# A Helical Minibinder Against a Response Regulator Receiver Protein

The starting design was a 64-residue minibinder that laid two helices against a response regulator receiver protein from Nitrososphaerota. All structures and outcomes described here were computed, not measured.

Target sequence: MYNIPTAIVVDDDAETVSVFCEYLKILDVKVEGFGYNGKEAKELYVKFRPDIVFLDLVMPDYDGFYALEKIMQADPEANVVILTASHLDWYDQKRLEKMRPSKVILKPFDVDVVAELVDEHRKPLQRIRG

Starting binder sequence: SPPMTLAEALRDAIAIVREMKAEFRAALEAGEAEEEDEEELREEIRRFMKDYMDEARRENERAQ

On the binder's first helix, L6, L10, I14 and V17 covered a hydrophobic patch formed by target V19, Y23, I26, P108 and F109. Binder R11 and R18 made salt bridges with target E22, and binder K21 with target D28. On the second helix, M49 and M53 rested on target V111, while binder R42 and R46 paired with target D28 and D119, respectively.

## The hydrophobic patch and its borders

The first mutant combined L6I and R46Y, and its predicted grip on the target loosened greatly. Binder L6 had lain against target P108, and binder R46 against target A115 while bridging to D119. Tyrosine cannot form that salt bridge, but the mutant had no reliable placement from which to assign blame.

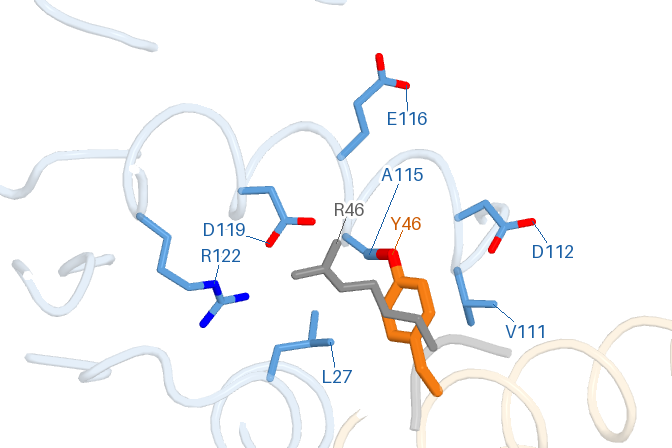
R46Y near target A115, E116 and D119, with the old side chain gray, the new one orange and target residues blue. Dashes in these pictures mark polar contacts in a single prediction; the text follows the consensus of the predictions, so the two can differ.

Binding was evaluated for A7L with R57Y, which together were predicted to help. Binder A7 had only grazed target E15, whereas leucine reached E15, T16 and V19. Binder R57 had lacked a steady partner, whereas tyrosine settled on target P108. Either could have helped by burying more surface, and both were carried forward.

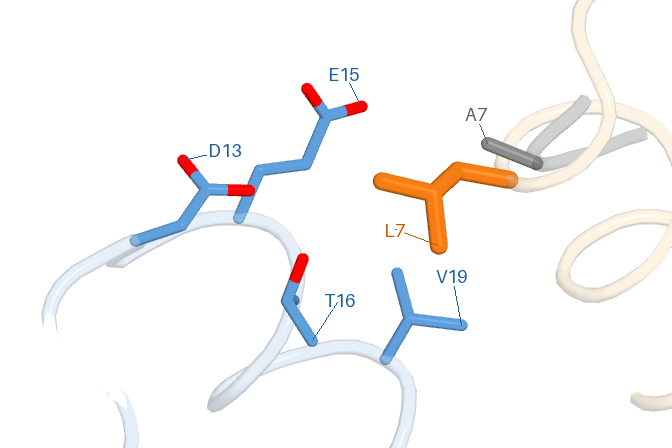
A7L beside target E15, T16 and V19.

I14Q with R47D greatly weakened predicted binding relative to the best design so far, leaving no dependable pose. Binder I14 had nestled among target E22, Y23 and I26, while binder R47 had made no lasting contact. A polar amide in that largely hydrophobic site was therefore the likelier cause.

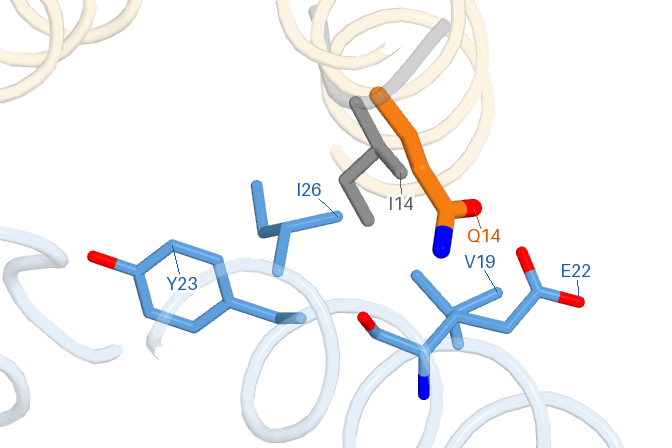
I14Q, laid onto the earlier design's pose, among target V19, E22, Y23 and I26.

The modelled grip of the L10E and Y57F mutant loosened sharply, and its position became uncertain. Binder L10 had touched target V19, Y23 and F109. Burying a carboxylate there probably cost more than removing the hydroxyl from binder Y57, beside target P108.

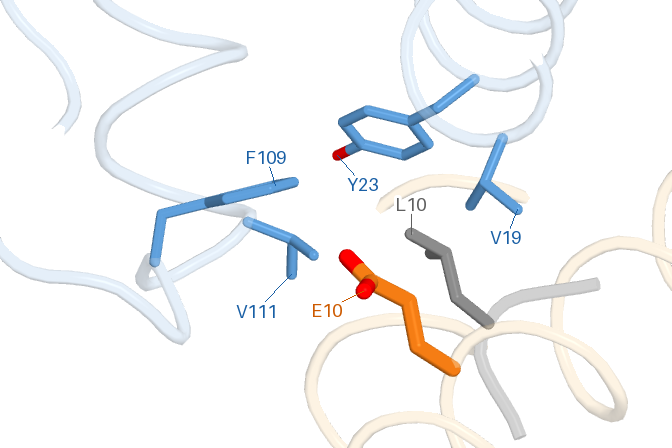
L10E facing target V19, Y23 and F109.

## The acidic rim around target D28 and D119

Binding was next computed for K21E with E38D, which hurt it. Binder K21 had bridged to target D28 and hydrogen-bonded to the backbone of target I26; glutamate merely brushed I26, and the binder shifted. Shortening binder E38 withdrew a negative charge from target D28, but apparently did not compensate.

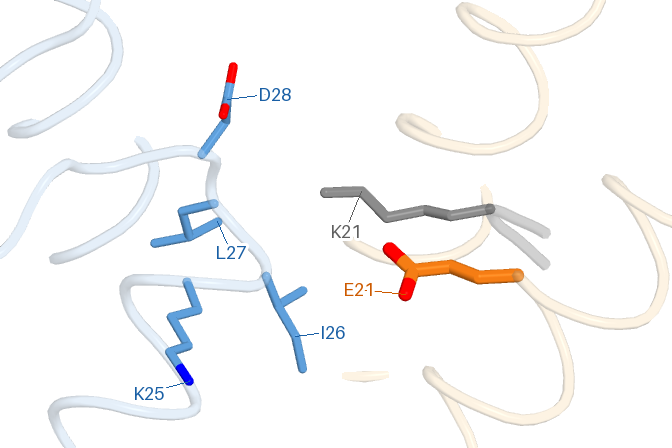
K21E near target K25, I26 and D28.

R18M with R42I severely weakened predicted binding, and no trustworthy arrangement emerged. The two binder arginines had formed salt bridges with target E22 and D28, respectively. Nonpolar side chains could supply neither, which plausibly outweighed any relief of repulsion between binder R42 and target R122.

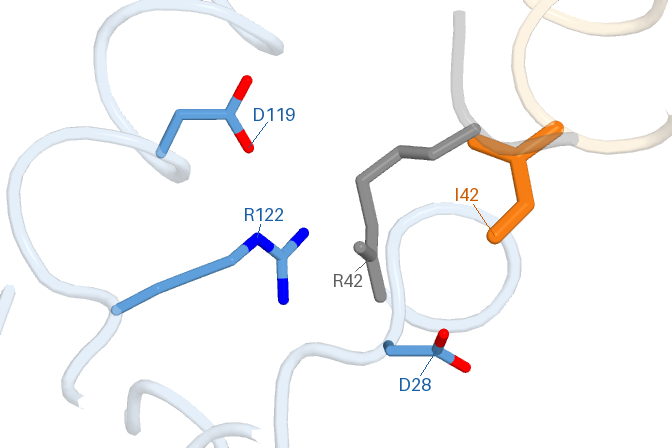
R42I near target D28, D119 and R122.

With V17A and R46K, the predicted grip tightened. Binder A17 still touched target I26, as valine had. Binder R46 had bridged to target D112, E116 and D119; lysine kept only the D119 bridge and lay against target L27 and A115. Binder K21 also gained a hydrogen bond to the backbone of target K25, perhaps because the smaller alanine allowed a closer approach. Both mutations were kept.

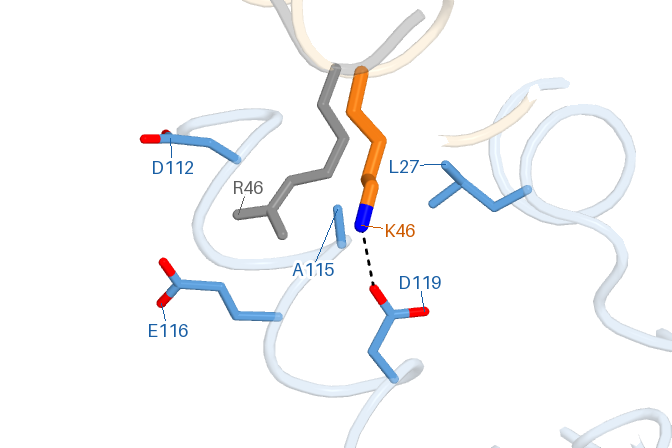
R46K among target L27, A115, E116 and D119.

Binding was evaluated for E38Y with E43Q, which were predicted to help. Binder E38 and E43 had sat near like charges, target D28 and D119. Tyrosine now leaned on target D28 and hydrogen-bonded to it, while glutamine made no steady contact. Removing two acids from an acidic neighborhood probably eased repulsion, and both mutations joined the best design so far.

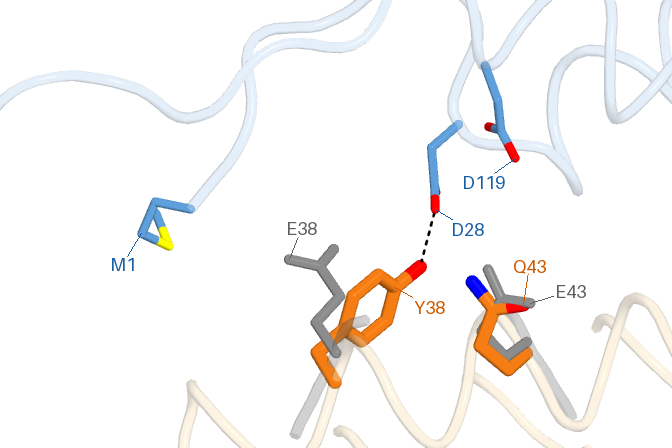
E38Y and E43Q with target M1, D28 and D119.

## The central site and the target's P108 to D112 stretch

E39P with Y57L left predicted binding about unchanged. Proline gave up the contact of binder E39 with target Y2, and leucine scarcely reached target P108. Binder K50 switched its salt bridge from target D112 to D110. The lost contacts seemed dispensable or offset, and neither mutation was adopted.

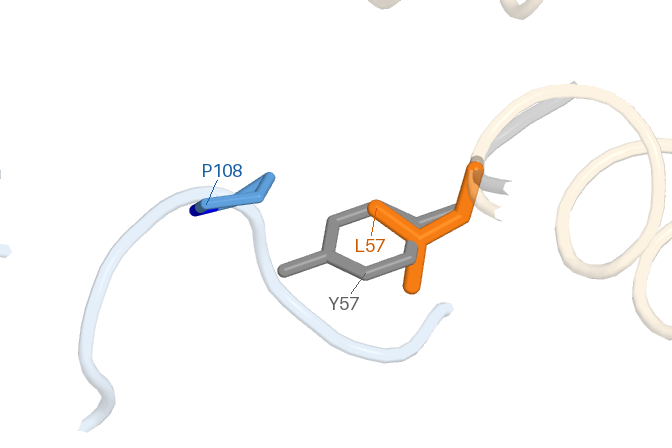
Y57L beside target P108.

The computed grip of the I14G and K50M mutant loosened greatly. Glycine, which has no side chain and favors helices poorly, retained only a glancing contact with target I26. Methionine still lay against target D112 but lost the lysine's salt bridge. Both losses may have contributed.

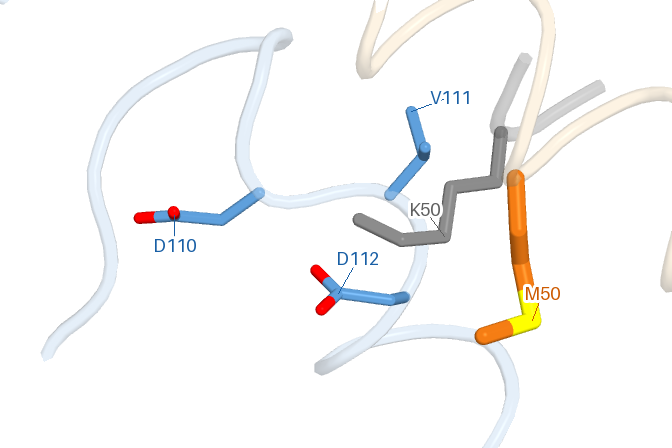
K50M near target D110, V111 and D112.

Binding was computed for I14A with M53V, which hurt it. Alanine lost target Y23 and only skimmed E22 and I26, whereas valine preserved the methionine's contact with target V111. An underfilled site at binder position 14 was the simplest explanation.

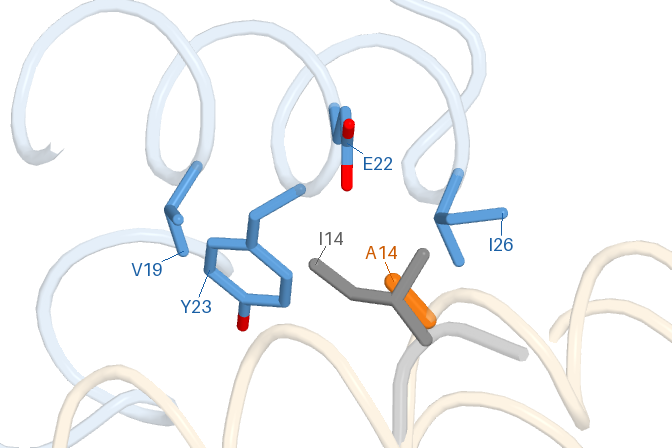
I14A facing target V19, E22, Y23 and I26.

L7V with K50R made little difference to predicted binding and was not kept. Valine held on to target E15 but no longer reached V19. Arginine reproduced the lysine's packing and salt bridge with target D112, suggesting that either positive side chain suited that spot.

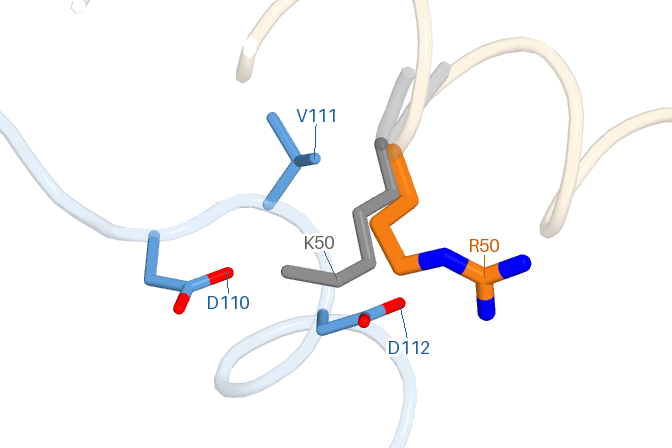
K50R beside target D110, V111 and D112.

With I14K and M53I, the modelled grip loosened drastically, and the binder could not be placed reliably. Isoleucine kept binder position 53 hydrophobic, but lysine brought a charge to where binder I14 had met target Y23 and I26. The cost of burying it probably exceeded any attraction to target E22.

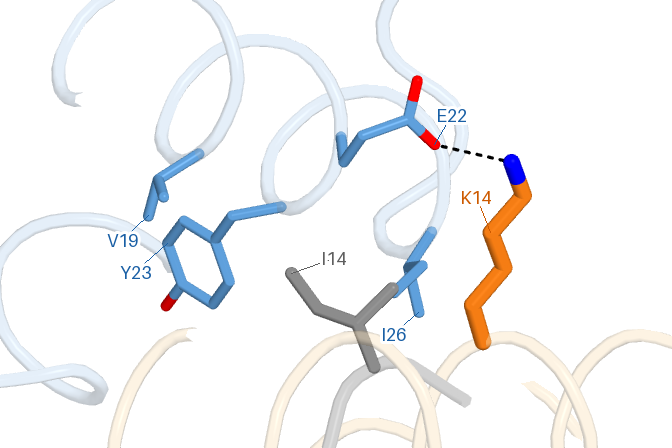
I14K among target V19, E22, Y23 and I26.

Binding was evaluated for I14F with M53L, which were predicted to hurt. Phenylalanine kept the isoleucine's partners and added target V19, and leucine still touched target V111. However, binder L7 and L10 lost target V19, and binder Y57 lost target P108. The bulky ring may have propped the surfaces apart, although M53L could have shared responsibility.

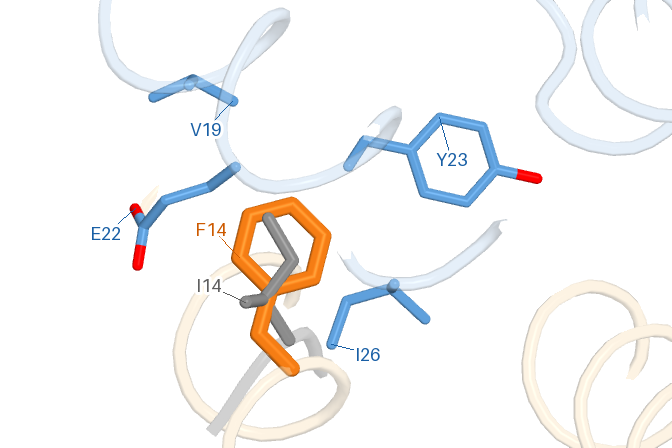
I14F against target V19, E22, Y23 and I26.

## The charged flanks

L7F with Y38E weakened predicted binding. Phenylalanine touched target E15 and V19, just as leucine had. Restoring binder E38, however, exchanged a hydrogen bond and packing with target D28 for a close pair of negative charges, the more likely source of the decline.

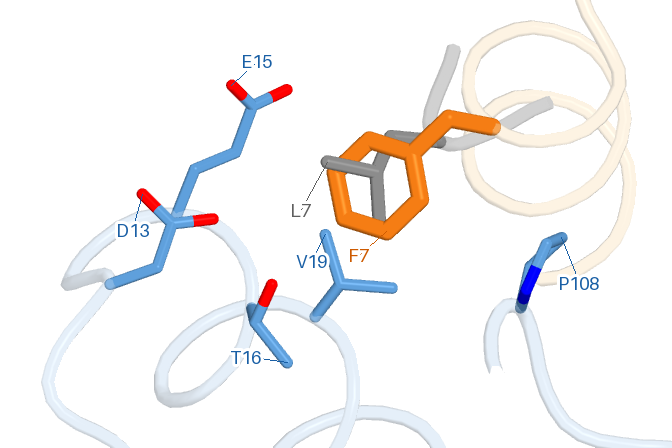
L7F near target E15, T16 and V19.

The predicted grip of the K46R and K50R mutant neither tightened nor loosened appreciably, so the lysines stayed. Binder R46 added salt bridges to target D112 and E116, while binder R50 touched D112 without the former bridge. The extra pairing brought no clear net gain, which also cautioned against crediting R46K alone for the earlier improvement.

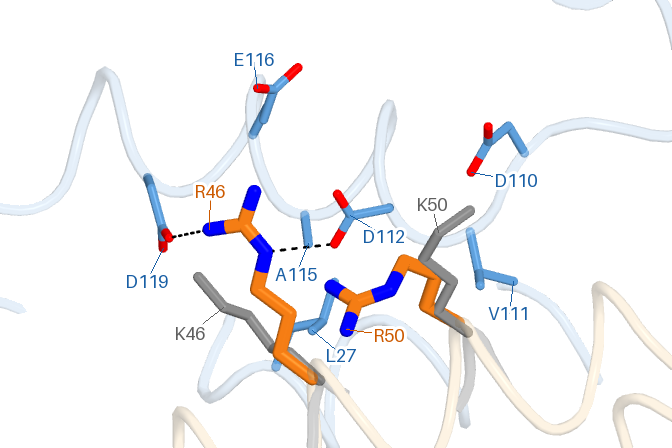
K46R and K50R with target D112, A115, E116 and D119.

S1N with L7K left computed binding essentially unchanged and was not adopted. Binder position 1, in a loop, had no steady contact before or after. Lysine lost the leucine's contact with target V19 but still touched E15, bridged to D13 and hydrogen-bonded to T16. Polar interactions apparently could replace hydrophobic packing at this edge.

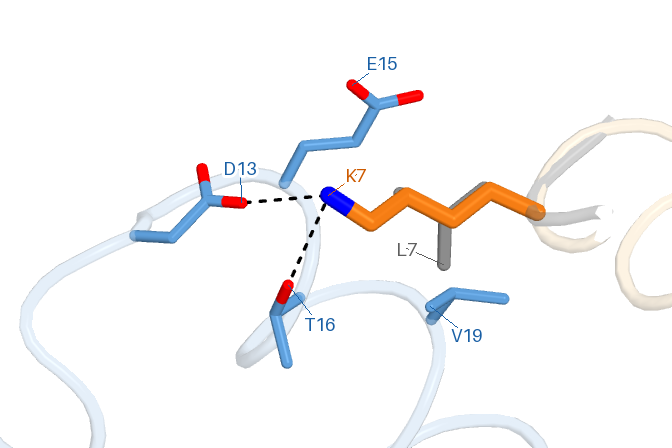
L7K beside target D13, E15, T16 and V19.

## The interface as a whole

The best design overall carried A7L, V17A, E38Y, E43Q, R46K and R57Y. It was predicted to bind far better than the starting design, through a confidently modelled interface.

Final binder sequence: SPPMTLLEALRDAIAIAREMKAEFRAALEAGEAEEEDYEELRQEIKRFMKDYMDEAYRENERAQ

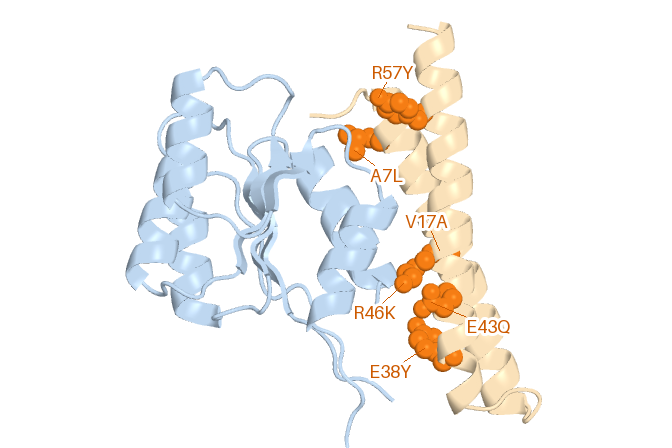
The final complex, with the target pale blue, the binder pale orange and side chains that differ from the start as orange spheres.

Because mutations came in pairs, preferences at single positions remained inferences. The predictions favored a hydrophobic center, with binder L10 on target V19, binder I14 against target Y23 and I26, and binder M49 and M53 alongside. Every mutant that made position 14 smaller, bulkier, polar or charged fared worse. The binder's edges were more tolerant: leucine, valine or lysine served at position 7, alanine sufficed at 17, and tyrosine or leucine served at 57.

Around that center, the predictions favored positive side chains at binder positions 18, 21, 42, 46 and 50 to meet target E22, D28, D119 and D112, with a neutral hydrogen-bonding residue such as tyrosine at binder position 38 and an uncharged one at 43. They disfavored burying charge in the hydrophobic patch, replacing the rim's salt bridges with uncharged side chains, and placing acids beside target D28.